The target was a cytosolic protein from Granulibacter bethesdensis.

Target sequence: MGARIMSEDAARSATIDLIEQTLRFLQQEHAGMLQDLLVPGESIPLLTLGEASALSEYEIAIADLDAAIAELRQWGRA

Starting minibinder sequence: SKQLARVLRALVRVMRRLRRIGGGNEQPIADLISELYRMLKNSEDSSEEMIEIAEELLEIAEEAGNPRAKDIKELVEEKKAR

Every structure and binding outcome described here came from computation rather than experiment.

## Variant 1: Q3L/V14I

In the binder's first helix, Gln3 lay against target Trp75, and Val14 against target Ala61, Asp64 and Leu65. Compared with the starting design, the variant's predicted binding was judged far worse. No reliable complex emerged. The larger isoleucine may have crowded a snug site, although the two changes could not be separated.

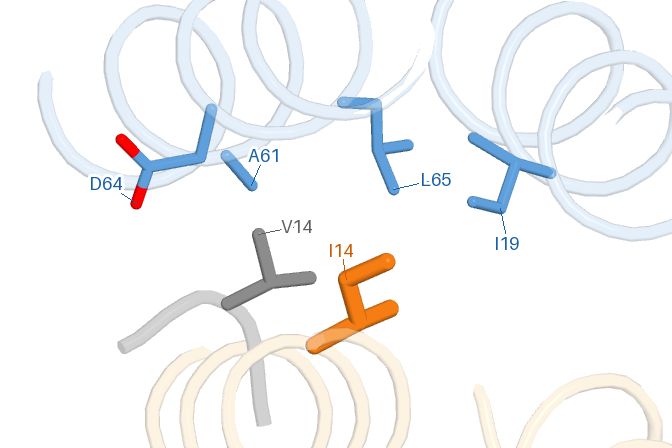
V14I is shown near target Ile19, Ala61, Asp64 and Leu65, with the old side chain gray, the new one orange and target residues blue. Dashes in these pictures mark polar contacts in a single prediction; the text counts only contacts that most of the models share.

## Variant 2: S34G/N66S

Neither Ser34, in the binder's second helix, nor Asn66, in a loop, made steady contact with the target. With S34G/N66S, predicted binding improved, and the variant became the running best. The new residues also stayed off the interface, while binder Gln3 gained target Glu71 and binder Val14 lost target Asp64. These small adjustments did not explain the gain.

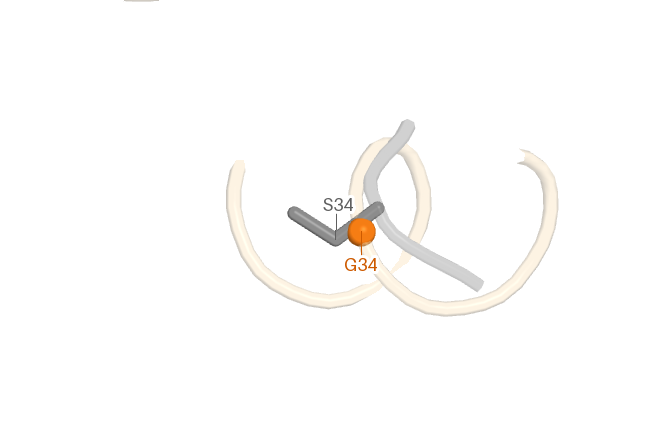
S34G is shown, with no target residue close enough to draw.

## Variant 3: L4Q/R6I/V7L/L32F

Binder Leu4 touched target Trp75, Arg6 formed a salt bridge with target Glu71, Val7 met target Glu71 and Leu72, and Leu32 grazed target Thr22. Binding was expected to fall far below that of the running best. The binder could not be placed with confidence. Losing a charge pair while reshaping the neighboring nonpolar surface may have been too disruptive.

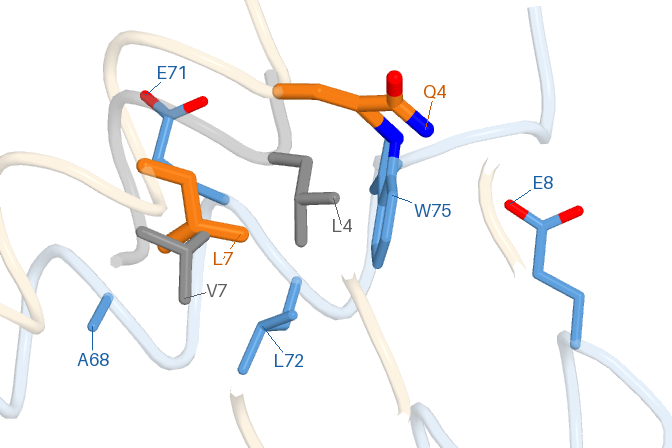
V7L and L4Q are shown with target Glu8, Ala68, Glu71, Leu72 and Trp75.

## Variant 4: R6A/L11V/R13N/R17P

Binder Arg6, Arg13 and Arg17 formed salt bridges with the target's Glu71, Asp64 and Glu57, while Leu11 rested on target Ile19. These changes greatly weakened predicted binding. The model found no dependable arrangement. Three positive charges facing an acidic surface were gone, and proline, which lacks a backbone amide hydrogen, probably distorted the first helix.

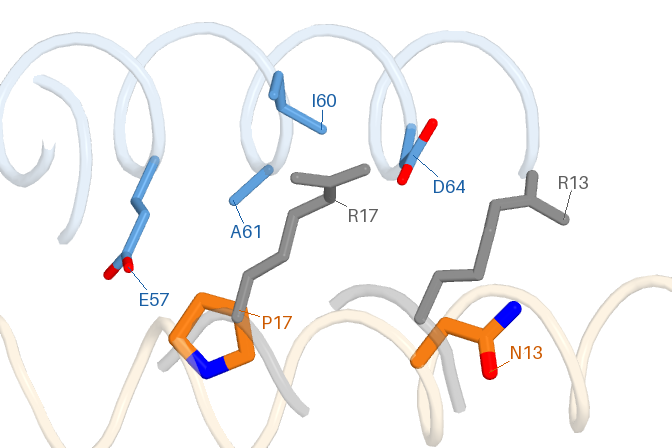
R17P and R13N are shown with target Glu57, Ile60, Ala61 and Asp64.

## Variant 5: D31V/L32Q

In the binder's second helix, Asp31 lay against target Leu18 and Leu32 lightly touched target Thr22. The variant's computed binding was worse than that of the running best. Gln32 hydrogen-bonded to target Thr22, but Val31 only brushed target Gln21, and the binder shifted, moving its Leu11 from target Ile19 to target Leu18. The new hydrogen bond apparently did not repay the altered packing.

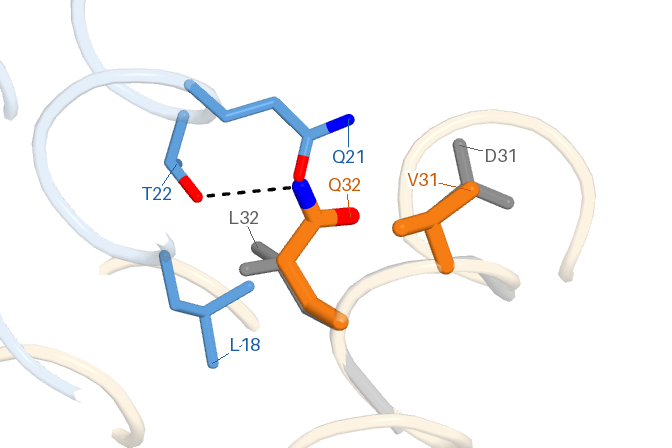
L32Q and D31V are shown with target Leu18, Gln21 and Thr22, the old binder superimposed on the new pose.

## Variant 6: R20K/E59K

Binder Arg20 paired with target Glu57, whereas Glu59, in the third helix, had no stable target contact. With R20K/E59K, predicted binding held about steady, and the running best was retained. Lys20 preserved the salt bridge and Lys59 remained off the interface, suggesting that either positive side chain could serve at position 20.

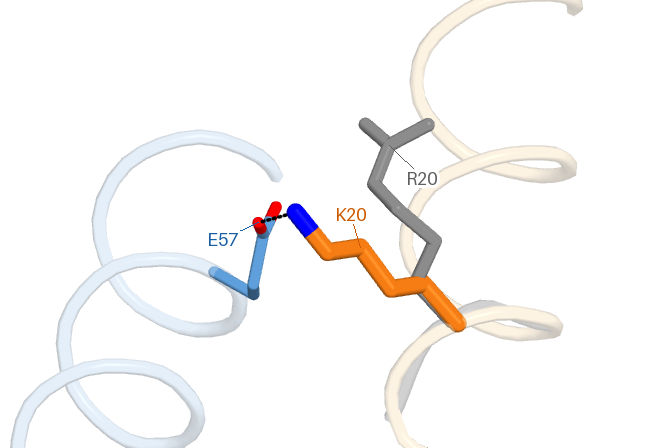
R20K is shown with target Glu57.

## Variant 7: R6N/L11M

Binder Arg6 paired with target Glu71, and Leu11 contacted target Ile19. Binding was expected to decrease relative to the running best. Asn6 offered Glu71 a neutral hydrogen bond, and Met11 settled on target Leu18 instead of Ile19. Binder Glu35 also lost its hydrogen bond to target Thr15. Both the missing charge and the displaced packing could have contributed.

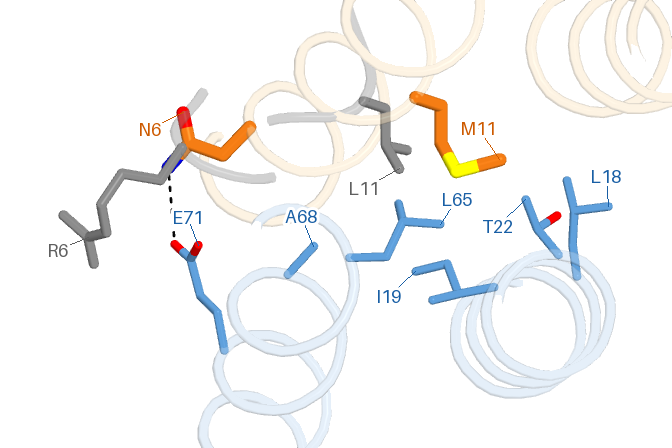
L11M and R6N are shown with target Leu18, Ile19, Thr22, Leu65, Ala68 and Glu71.

## Variant 8: A10I/E35I

Binder Ala10 scarcely reached target Asp64 and Ala68, while Glu35 hydrogen-bonded to target Thr15 and lay against target Leu18. The pair of changes strengthened predicted binding and was carried forward. Ile10 covered target Asp64, Ala67 and Ala68, and Ile35 exchanged the hydrogen bond for nonpolar contact with target Leu18 and Ile19. The small target alanines plausibly left room that Ile10 could fill, though its contribution was not isolated.

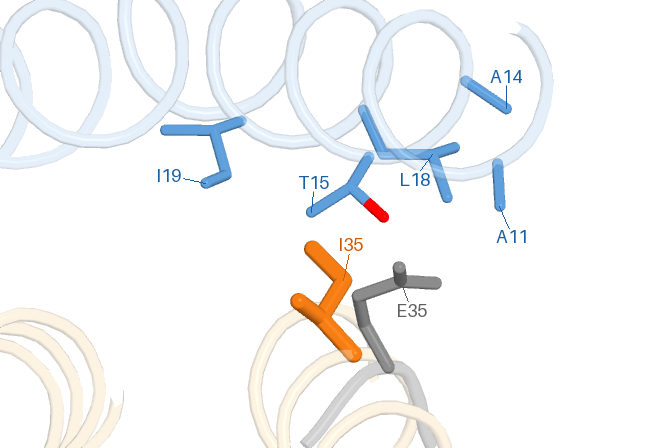
E35I is shown with target Ala11, Ala14, Thr15, Leu18 and Ile19.

## Variant 9: R20K/N25H

Binder Arg20 paired with target Glu57, and the loop residue Asn25 touched and hydrogen-bonded to target Tyr58. The variant's predicted binding was judged worse. Lys20 kept the salt bridge, and His25 hydrogen-bonded to both Glu29 and Tyr58 of the target. The earlier tolerance of Lys20 cast suspicion on the histidine, but the contacts gave no clear cause.

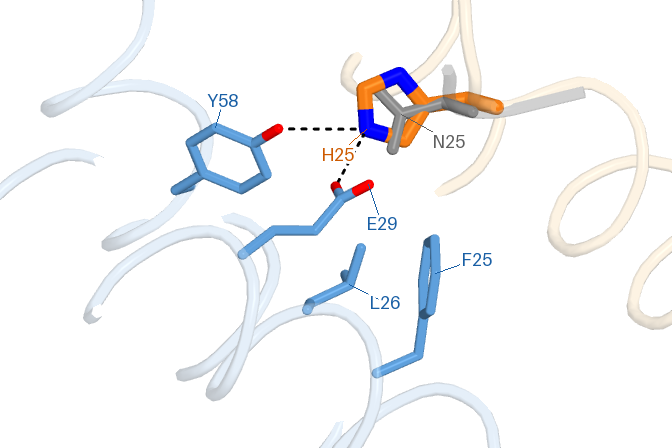
N25H is shown with target Phe25, Leu26, Glu29 and Tyr58.

## Variant 10: S1A/L11V

Ser1, at the binder's tip, had no lasting target contact, while Leu11 reached target Ile19. With S1A/L11V, modelled binding weakened sharply. Ala1 stayed clear of the target, Val11 merely grazed target Ala68, and binder Arg38 lost its hydrogen bond to target Thr15. Valine was probably too short to reach Ile19, leaving a gap in the nonpolar core of the interface.

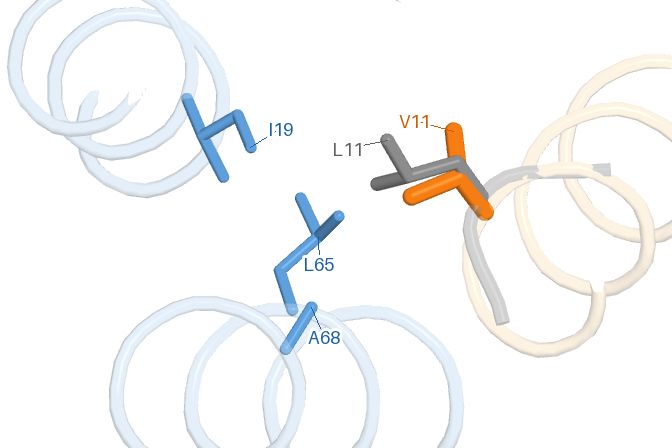
L11V is shown with target Ile19, Leu65 and Ala68.

## Variant 11: Q3K/N25V/I35E/L36A

Binder Gln3 touched target Trp75, Asn25 hydrogen-bonded to target Tyr58, Ile35 met target Leu18 and Ile19, and Leu36 had no regular target contact. Binding was expected to increase, and this became the running best. Lys3 and Val25 lay against Trp75 and Tyr58 respectively, Glu35 restored the hydrogen bond to target Thr15, and Ala36 remained off the interface. Lysine and valine can both suit aromatic neighbors, but no single change could be credited.

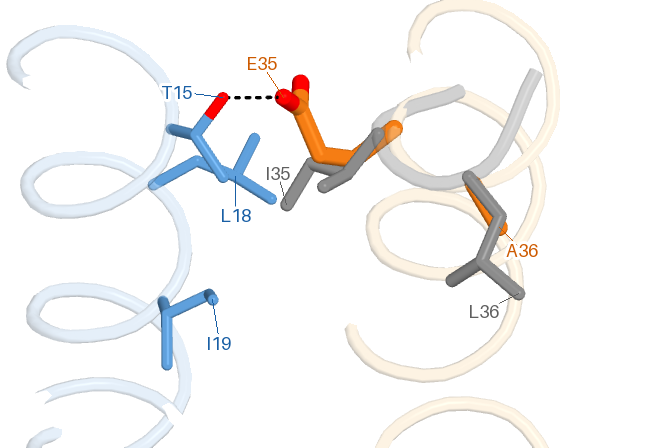
I35E and L36A are shown with target Thr15, Leu18 and Ile19.

## Variant 12: R6G/I21T

Binder Arg6 formed its salt bridge with target Glu71, and Ile21 rested on target Glu57 and Tyr58. These changes weakened predicted binding. Gly6 made no steady contact, Thr21 kept the same neighbors with less nonpolar surface, and binder Ile10 lost target Ala67. Besides removing a charge pair, glycine may have loosened the helix.

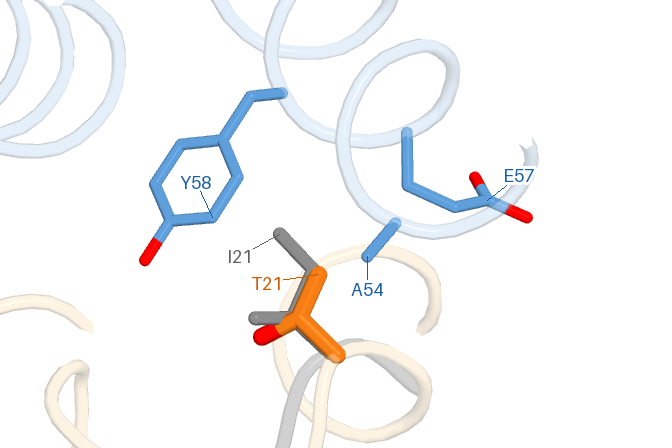
I21T is shown with target Ala54, Glu57 and Tyr58.

## Variant 13: V7F/L32I

Binder Val7 nestled among target Glu71, Leu72 and Trp75, while Leu32 contacted target Thr22. The variant's computed binding was worse. Phe7 reached target Arg12, Thr15 and Leu72, and Ile32 moved to target Leu18. The binder shifted, separating its Leu4 from target Trp75 and its Ile10 from target Asp64 and Ala67. The phenyl ring was probably too bulky for the valine's site.

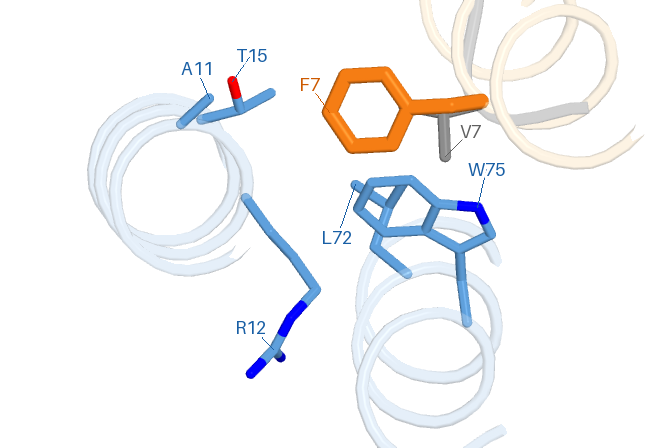
V7F is shown with target Ala11, Arg12, Thr15, Leu72 and Trp75, the old binder superimposed on the new pose.

## Variant 14: K3Q/L4E/D31N/K41S

Binder Lys3 and Leu4 lay against target Trp75, Asp31 skimmed target Leu18 and Thr22, and Lys41 had no persistent target contact. With these changes, predicted binding weakened. Gln3 and Glu4 still touched Trp75, and positions 31 and 41 remained peripheral. A carboxylate was likely a poorer partner than leucine for the indole ring, and the added negative charge may have suited this acidic target badly.

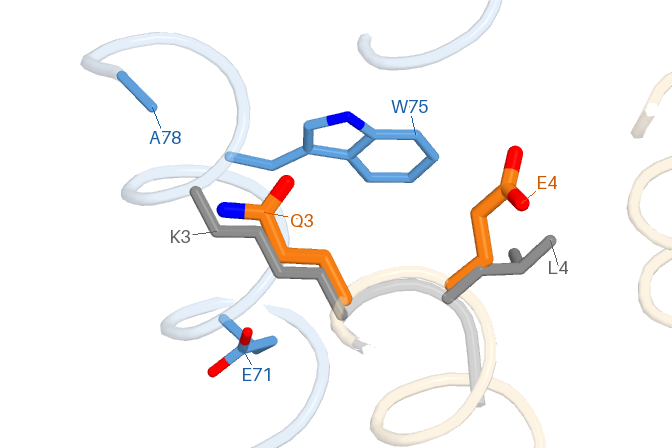
K3Q and L4E are shown with target Glu71, Trp75 and Ala78.

## Variant 15: I10V/G24Y

Binder Ile10 spanned target Asp64, Ala67 and Ala68, and the loop residue Gly24 just reached target Phe25 and Glu29. Binding was expected to decrease. Val10 retained only Asp64, while Tyr24 made only glancing contacts despite its size. The loss of both alanine contacts supported the idea that position 10 needed isoleucine's reach.

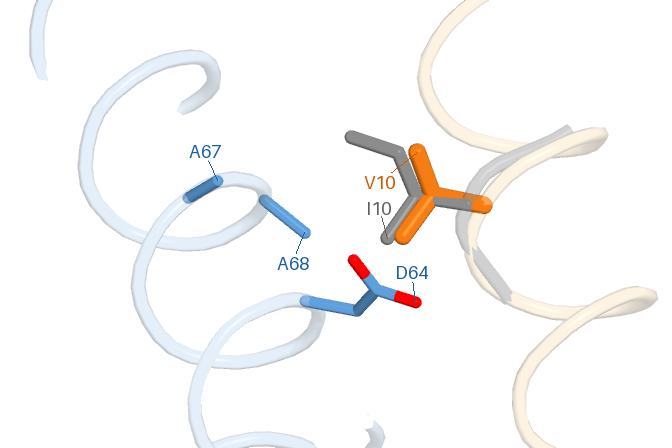
I10V is shown with target Asp64, Ala67 and Ala68.

## Variant 16: K3H/V7A/R17M/R20I

Binder Lys3 and Val7 contacted the target around Trp75, Arg17 formed salt bridges with target Glu57 and Asp64, and Arg20 also paired with Glu57. The changes severely weakened predicted binding. No trustworthy binding mode was found. Methionine and isoleucine could not complement the target's carboxylates, and Ala7 probably left its site underfilled.

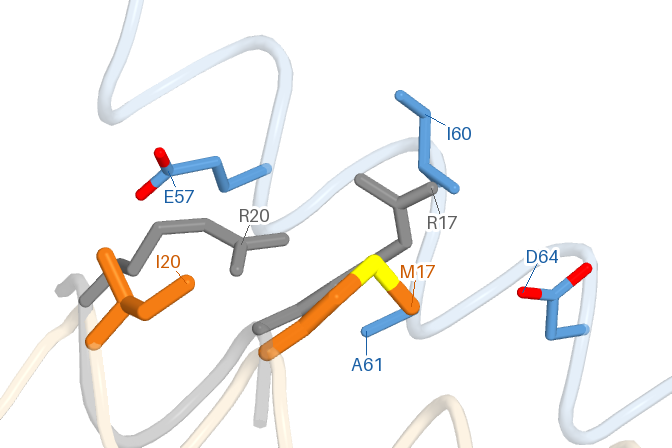
R17M and R20I are shown with target Glu57, Ile60, Ala61 and Asp64.

## Variant 17: P28A/K41S

Pro28, early in the binder's second helix, sat against target Phe25 and Leu26, while Lys41 lay outside the interface. The variant's predicted binding was judged far worse. Ala28 touched target Thr22 instead, Ser41 gained no steady partner, and the binder slid, with its Leu4 leaving target Trp75. Proline's rigid ring may have both supplied nonpolar contact and set the helix's position.

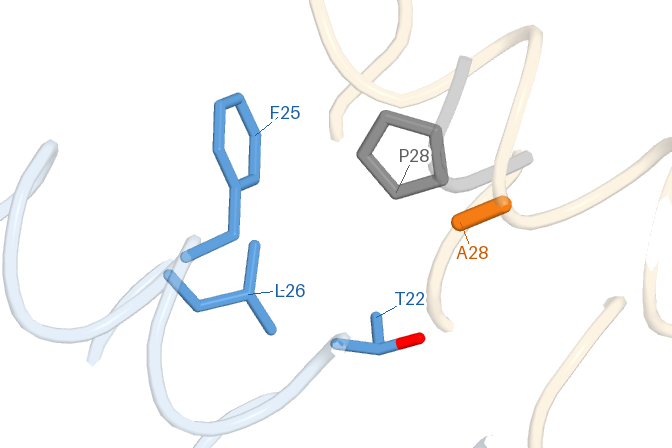
P28A is shown with target Thr22, Phe25 and Leu26.

## Variant 18: V14T/L18F

Binder Val14 met target Ala61, Asp64 and Leu65, and binder Leu18 touched target Leu26. With V14T/L18F, computed binding weakened greatly. Thr14 kept only Leu65. Phe18 added target Thr22, but binder Arg17 lost its salt bridge to Asp64, and binder Val25 and Pro28 each lost a contact. A hydroxyl in a largely nonpolar site and a bulky ring beside it probably disturbed the fit.

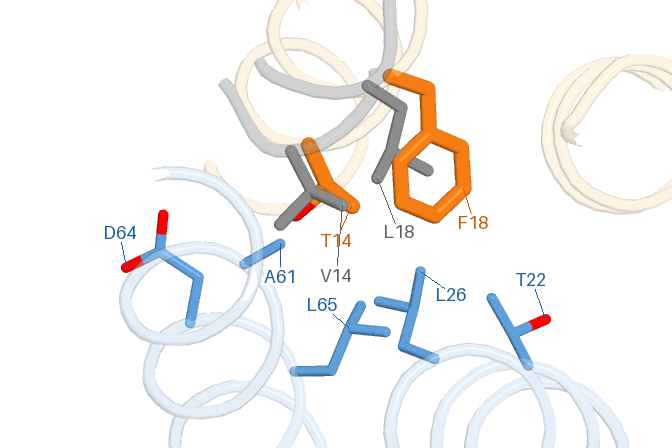
V14T and L18F are shown with target Thr22, Leu26, Ala61, Asp64 and Leu65.

## Variant 19: K3R/E35M

Binder Lys3 touched target Trp75, and Glu35 hydrogen-bonded to target Thr15 beside target Leu18. Binding was expected to decrease. Arg3 stayed on Trp75, while Met35 met target Leu18 and Ile19, and binder Leu11 lost Ile19. Since Ile35 had lacked the hydrogen bond in an improved variant, the disturbance of Leu11 was perhaps the likelier cause.

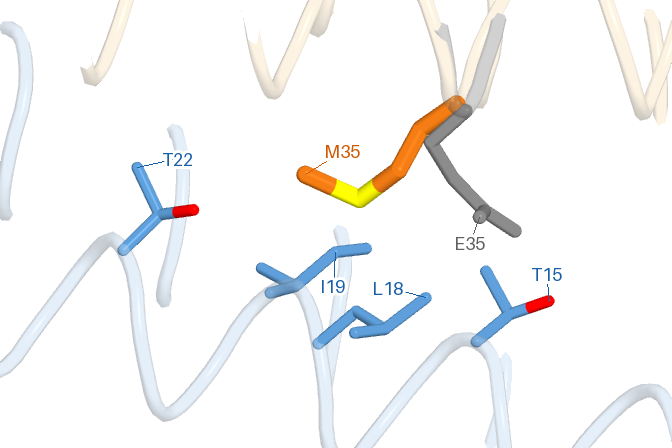
E35M is shown with target Thr15, Leu18, Ile19 and Thr22.

## What the target favored

Variant 11 was the best overall, with a confidently modelled interface and far better predicted binding than the starting design. It carried Q3K/A10I/N25V/S34G/L36A/N66S.

Final sequence: SKKLARVLRILVRVMRRLRRIGGGVEQPIADLIGEAYRMLKNSEDSSEEMIEIAEELLEIAEEAGSPRAKDIKELVEEKKAR

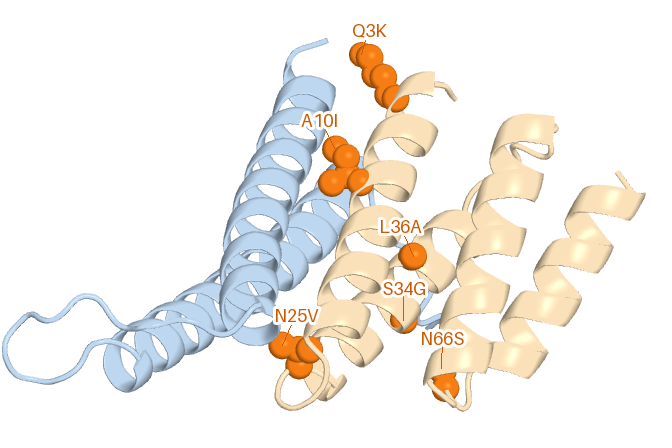
The final complex is shown with the target pale blue, the binder pale orange and side chains that differ from the start as orange spheres.

The predictions favored closely sized nonpolar side chains along the binder's first helix: Leu4 and Val7 near target Trp75, Ile10 over target Ala67 and Ala68, Leu11 on target Ile19, Val14 at target Ala61 and Leu65, Leu18 on target Leu26, and Ile21 on target Tyr58. Alongside these, they favored positive charges at binder positions 6, 13, 17 and 20, facing target Glu71, Asp64 and Glu57, with lysine tolerated at position 20.

Beyond that helix, the preferred design placed Val25 on target Tyr58, Pro28 on target Phe25 and Leu26, Leu32 on target Thr22, and Glu35 at target Thr15. Because changes always came in groups, each individual preference remained an inference. The predictions disfavored variants that removed salt bridges, replaced Pro28, shortened Ile10 or Leu11, put aromatic rings at positions 7 or 18, or made the nonpolar sites polar, even when a new hydrogen bond formed.